User: The target is the ribosome-associated translation inhibitor RaiA from Pelagicoccus.

Target sequence: MHVQTIDGRLPIQVETVNLKLRNHFKEALLGKACRLFRRHSQLLGVKLRVRREETGTSPSRYLATVQLVLPGYDRIVVKKGERLPNLLSETLEVAGRQLRRRARALRAKKRS

Starting nanobody, numbered sequentially like the target: EVQLVESGGGLVQAGGSLRLSCVASGITVSDAFLAWYRQPPGNERDWVATIFRTRIRYADSVKGRFTVSRDNAKNTLYLQMNSLEPEDTATYYCWDIENRIWGQGTLVTVSS

A model of the two together, with the target as the first chain:
């Protein structure tokens, strides 16, 4: 099993299993995750994990997991796909939508 | 366009101190994801510190010796380096994580 981690001293971690990401791509993922922190003050951390499935057949399949570390319970977004850049973009987009929904729900609860 | 310009590097004796500057344009330092990295001769870049708003993190190897600060009026990020050791010899870089912009670097040489 091959695991690759971007430095976790940021509250953002990127981990890969059974694949190698080029540095340029890892830097782009880190940038996207930072933008989530910028837009969502409740966010305490982001853990992104990408696994290439051991299929032995084409096309390769990937599992992307984004774990959003929040006050209370974490939120986890999981998606599968065959095109890695699209998969990662889609997974982070879903994560952003969940954060926006959570923020709206919290405001409604406070009768804001 | 985002630009980062490091300065303040030089030759210093072990046990000495040095302050590095990173002057930014095209971003606001008080609201950017910024990091200090260093590249020892013949080695890969190593993470030193990260700052985002009120969050600051340091590598274990520099904790208690290095301090990150900002001057918002000058749009400048600083790295105060105390108790320098020969192992701190490196080219130091400022990095804008979201825009993926590196500065040109400033060389620090610590003599024994």
């Amino acid at each position: 099993m091959h695991v690759q981690t971007i430095d976790g001293r940021l509250p953002i971690q990127v981990e890969t299993v059974n694949l190698k990401l080029r540095n340029h791509f890892k830097e782009a993922l880190l940038g996207k995750a930072c933008r989530l922190f910028r837009r969502h003050s409740q966010l305490l951390g982001v853990k992104l994990r990408v696994r290439r499935e051991e299929t032995g057949t084409s096309p390769s399949r990937y599992l992307a997991t984004v774990q959003l570390v929040l006050p209370g319970y974490d939120r986890i977004v999981v998606k599968k796909g065959e095109r890695l850049p699209n998969l990662l973009s889609e997974t982070l987009e879903v994560a952003g939508r969940q954060l926006r929904r959570r923020a709206r729900a919290l405001r409604a609860k406070k009768r804001s | 366009e985002v630009q980062l310009v490091e300065s303040g590097g030089g030759l210093v004796q072990a046990g000495g101190s040095l302050r590095l500057s990173c002057v930014a344009s095209g971003i606001t330092v008080s609201d950017a994801f910024l990091a200090w990295y260093r590249q020892p001769p013949g080695n890969e870049r190593d993470w030193v510190a990260t700052i985002f708003r009120t969050r600051i993190r340091y590598a274990d190897s520099v904790k208690g010796r290095f301090t990150v600060s900002r001057d918002n009026a000058k749009n400048t990020l600083y790295l105060q380096m105390n108790s320098l050791e020969p192992e701190d010899t490196a080219t130091y870089y400022c990095w804008d994580i979201e825009n993926r912009i590196w500065g040109q670097g400033t060389l620090v040489t610590v003599s024994s």

Expert: All structures and binding effects here come from computational prediction, not laboratory measurement.

User: What do the nanobody substitutions R57->Y in CDR2 and R100->A in CDR3 do?

Expert: Predicted affinity increases greatly, and this design becomes the reference. The starting nanobody has no reliable placement, whereas Y57 now rests against target P11 and hydrogen-bonds to the target's L44 backbone. A100 only grazes target E27. The ring may supply a nonpolar anchor, though neither substitution is tested alone.

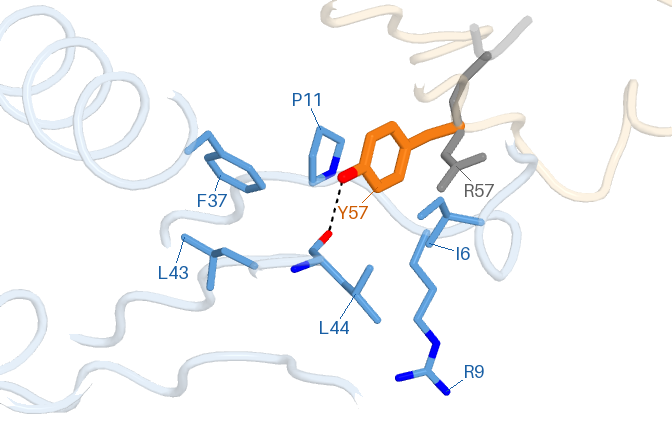
R57->Y near target P11, F37 and L44, with the old side chain gray, the new orange and the target blue. The close-ups each come from a single predicted structure, whose polar contacts are dashed; the description keeps to bonds found in a majority of the models.

User: And F52->Y with Y57->F, both in CDR2?

Expert: This design scores below the reference. F57 still meets target P11 but has no hydroxyl to bond with L44. Y52 retains target R38 while losing F37, so either change could be responsible.

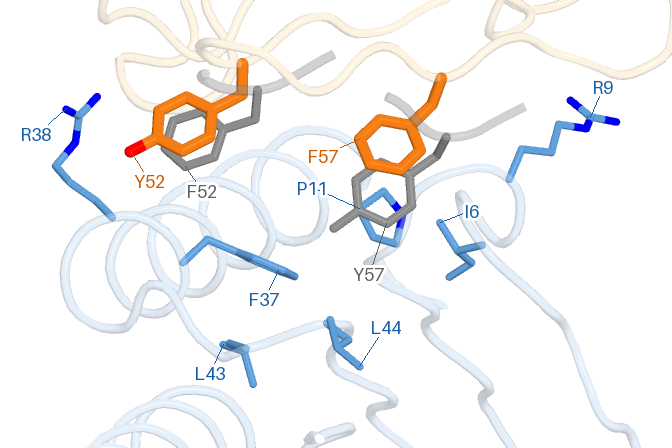
F52->Y and Y57->F near target P11, F37, R38 and L44.

User: What about Y57->W, Y58->L and A59->H?

Expert: They are predicted to stabilize the complex, and all carry forward. W57 keeps tyrosine's contacts, and its larger ring also reaches target I6 and F37. Y58 only brushed target R9, whereas L58 pairs backbone to backbone with target I6 and G8. H59 makes no lasting contact.

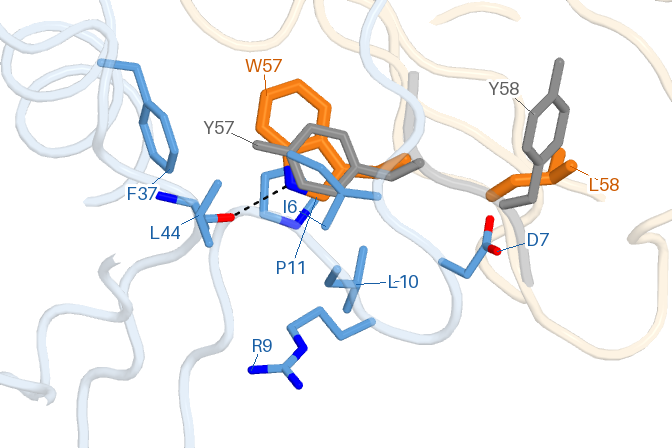
Y57->W and Y58->L near target I6, P11, F37 and L44.

User: Next, F33->E in CDR1 with I97->L in CDR3?

Expert: Predicted affinity decreases sharply, with no dependable binding mode left. F33 lay against target P11, C34 and F37, and I97 against C34. Burying a carboxylate in that nonpolar patch is probably costly, although L97 may contribute.

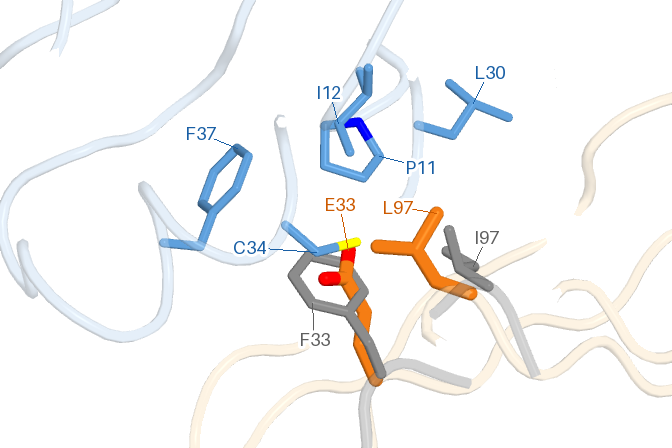
F33->E and I97->L overlaid on the earlier pose, near target P11, C34 and F37.

User: How do T54->G, R55->H and L58->I fare?

Expert: They are predicted to be harmless but bring no gain, so the reference stands. G54 loses target M1, and H55 trades hydrogen bonds to the target's S41 and L43 backbone for contact with I6. Positions 54 and 58 keep their backbone pairing, which may explain the tolerance.

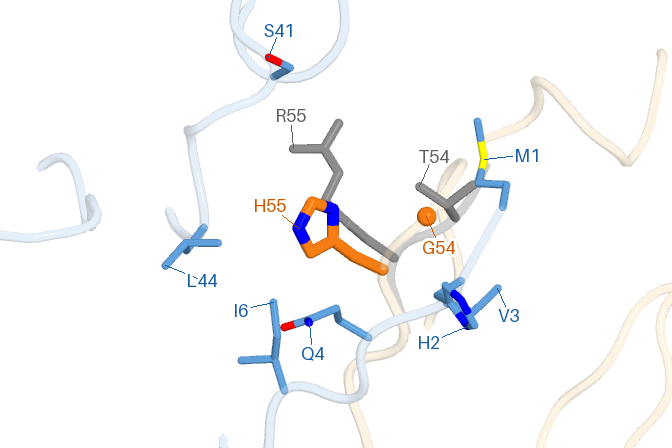
T54->G and R55->H near target M1, Q4, I6 and S41.

User: Suppose we take D31->T in CDR1 and W57->R?

Expert: The pair is predicted to destabilize the complex severely, and the placement becomes uncertain. Threonine cannot replace D31's salt bridge to target R38, and flexible, charged arginine seems a poor match for the hydrophobic surface under W57.

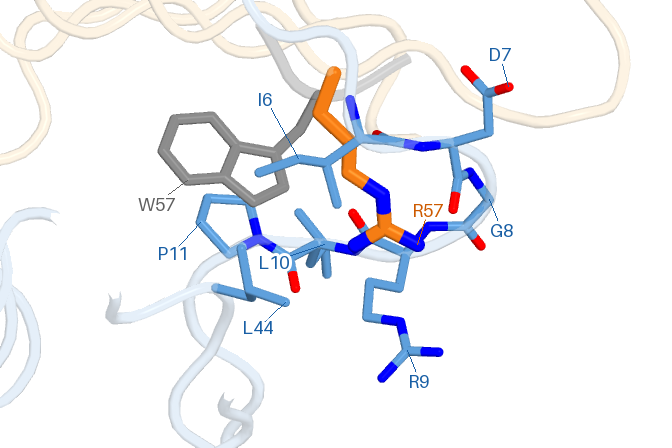
W57->R overlaid on the earlier pose, near target I6, P11 and L44.

User: And W57->Y alone?

Expert: It scores below the reference. Tyrosine holds target P11 but loses I6, F37 and, here, the L44 hydrogen bond. Nanobody L58 also loses its pairing with target I6. This isolates tryptophan's advantage, probably a broader ring that bridges the target's strand and helix.

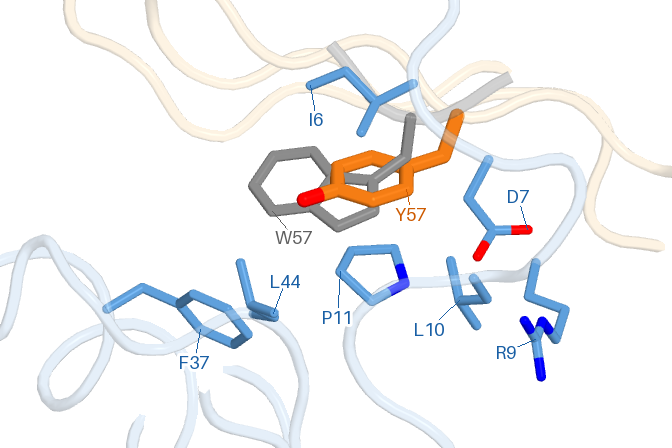
W57->Y near target I6, P11, F37 and L44.

User: What happens with F52->R and I56->L?

Expert: Predicted affinity decreases. R52 only skims target F37 and R38, where phenylalanine sat snugly, and may be repelled by R38. L56 preserves the backbone pairing with target Q4 and I6 but loses V3.

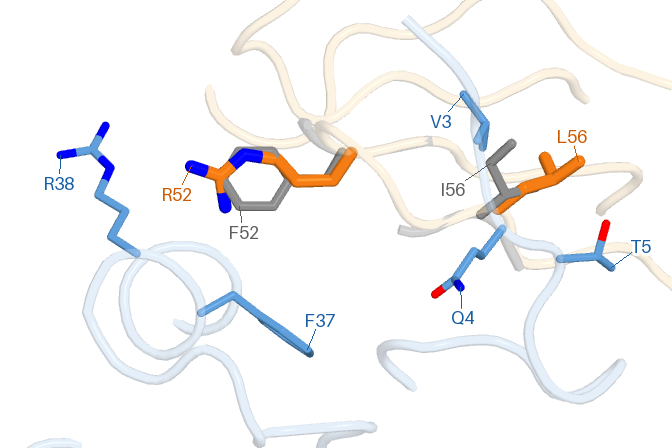
F52->R and I56->L near target V3, Q4, F37 and R38.

User: Consider F33->K, F52->W and E98->D.

Expert: This design scores far below the reference and docks differently. K33 leaves the nonpolar patch to bond with the target's S41 backbone, while W52 moves to target Q42, L44 and P71. The shorter D98 loses glutamate's contact with target C34 and salt bridge to R38.

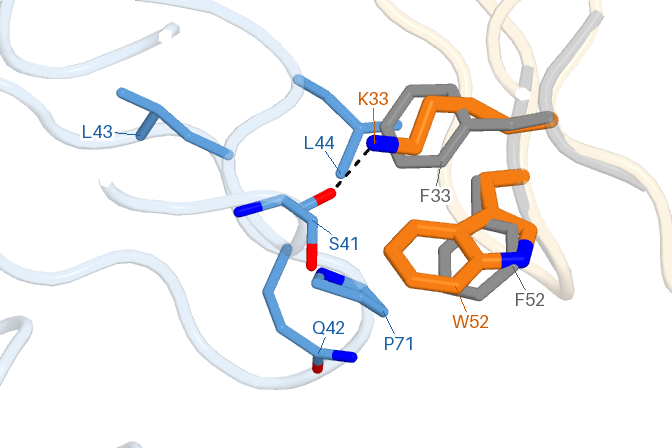
F33->K and F52->W near target S41, Q42, L44 and P71, with the old binder overlaid on the new pose.

User: What of F33->H, F52->D and E98->K?

Expert: They are predicted to be very harmful, and no convincing arrangement emerges. Both phenylalanines that met target F37 become polar, and lysine replaces an acid paired with target R38. Any of these could contribute.

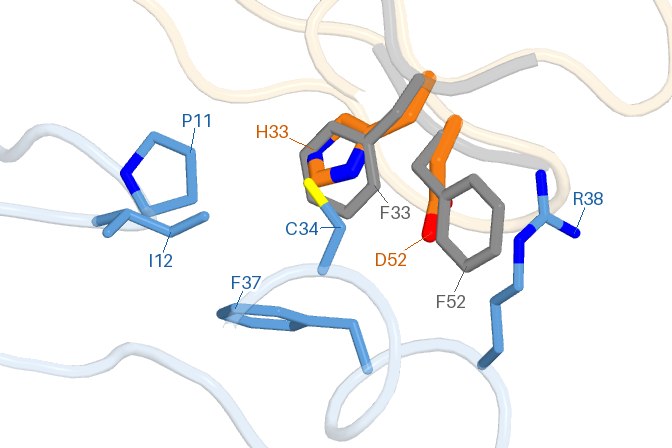
F33->H and F52->D overlaid on the earlier pose, near target C34, F37 and R38.

User: And F33->M, F52->V and L58->N?

Expert: Predicted affinity decreases steeply, and the nanobody shifts. M33 leaves target P11 and F37 for R35 and R38, keeping C34. V52 makes only glancing contacts, and N58 loses the backbone pairing. Hydrophobicity without the rings may be insufficient, though N58 confounds that reading.

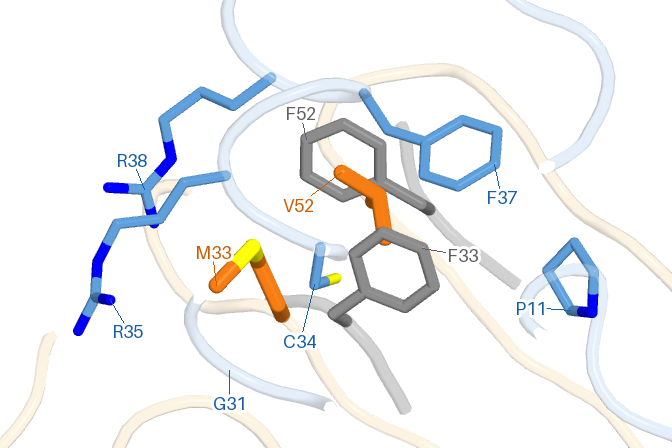
F33->M and F52->V near target P11, C34, F37 and R38.

User: How about L58->Q by itself?

Expert: It is predicted to be helpful and becomes the new reference. Q58 keeps the backbone bonds to target I6 and G8, adding contact with T5 and a hydrogen bond to D7. A long polar side chain seems to suit these polar neighbors.

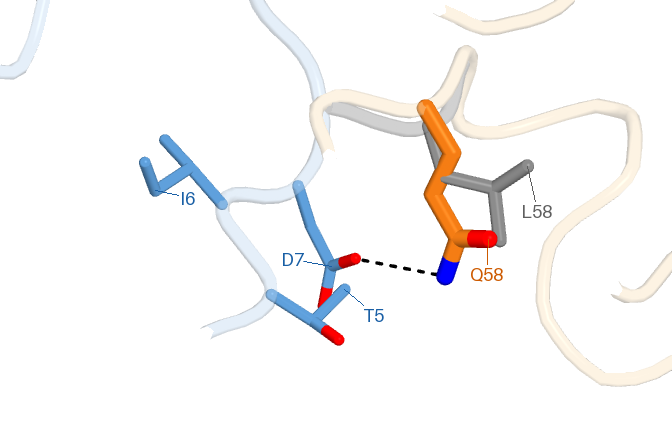
L58->Q near target T5, I6 and D7.

User: What follows from D31->Q with F33->I?

Expert: The design scores well below the reference, by a large margin. Neutral Q31 keeps a backbone hydrogen bond with target R38 but loses the salt bridge. I33 reaches only target C34, giving up P11 and F37, again suggesting that this patch favors a broad ring.

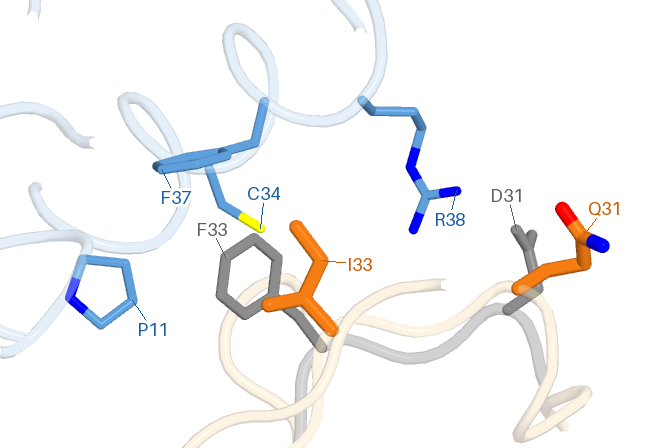
D31->Q and F33->I near target P11, C34, F37 and R38.

User: And D31->F with R55->E?

Expert: These are predicted to destabilize the complex greatly. F31 also forfeits the salt bridge to target R38. R55 bonded to the backbone of target F37, H40, S41 and L43, while E55 merely brushes Q4 and L44. Glutamate cannot donate hydrogen bonds to backbone carbonyls, which may matter, although histidine was tolerated earlier.

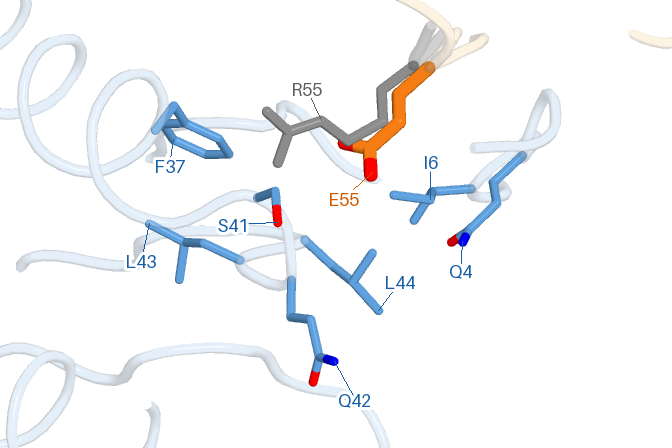
R55->E near target Q4, F37, S41 and L43.

User: What do E98->L and A100->F do in CDR3?

Expert: Predicted affinity decreases. L98 loses the salt bridge to target R38 and loosens its hold on C34. F100 adds target L30 to alanine's contact with E27, but that apparently does not compensate.

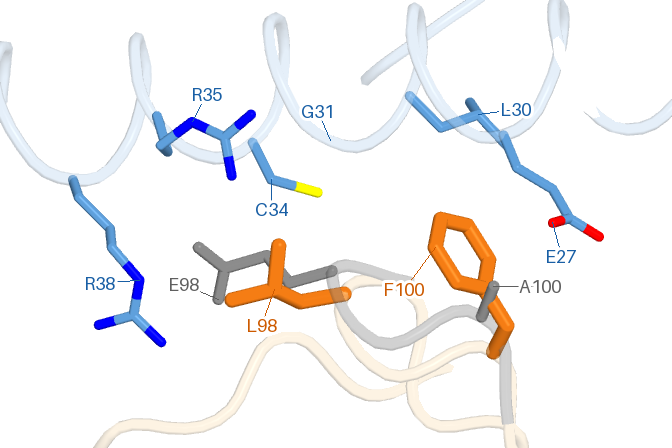
E98->L and A100->F near target E27, L30, C34 and R38.

User: And T50->H in CDR2 with I97->V?

Expert: They are predicted to stabilize the complex, and both are kept. H50 meets target P11 as threonine did, while the smaller V97 keeps target C34 and exchanges L30 for I12. Nanobody W47, E98 and W102 gain contacts with target G8, R35 and E27, respectively. A subtle resettling may explain the gain, but neither substitution can be credited alone.

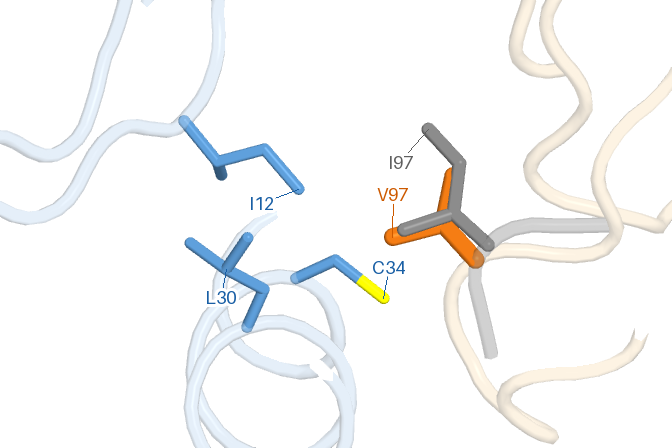
I97->V near target I12, L30 and C34.

User: Which design is best overall?

Expert: That one, which scores far above the start and has a confidently modelled interface.

Final sequence: EVQLVESGGGLVQAGGSLRLSCVASGITVSDAFLAWYRQPPGNERDWVAHIFRTRIWQHDSVKGRFTVSRDNAKNTLYLQMNSLEPEDTATYYCWDVENAIWGQGTLVTVSS

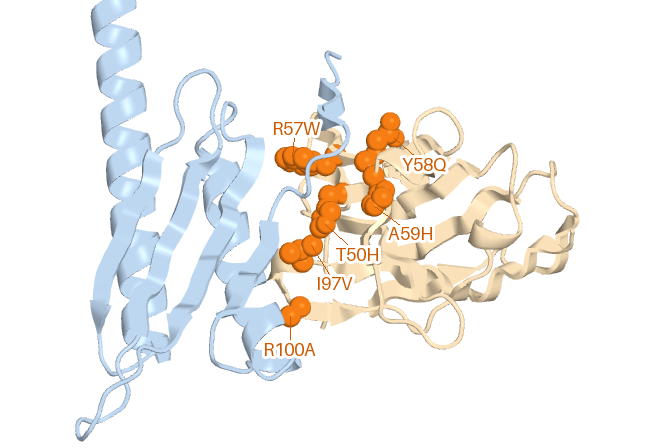
The final complex, with the target pale blue, the binder pale orange and side chains that differ from the start as orange spheres.

User: So what does this target want from a binder?

Expert: The predictions favor aromatic coverage of the target's I6, P11, C34 and F37 surface, through nanobody F33, F52 and W57, with compact V97 alongside. They also favor acids at nanobody positions 31 and 98, facing target R38 and R35.

CDR2 positions 54, 56 and 58 pair with the target's backbone from Q4 to G8, while R55 bonds to the backbone just past the helix. Glutamine beats leucine at 58, although its extra contacts do not persist in the final model.

Designs that put charge at 33, 52 or 57, shrink those rings or remove the acids fare worse in the predictions. Most of that evidence comes from combined substitutions, so the preferences for W57 and Q58 are the most directly supported.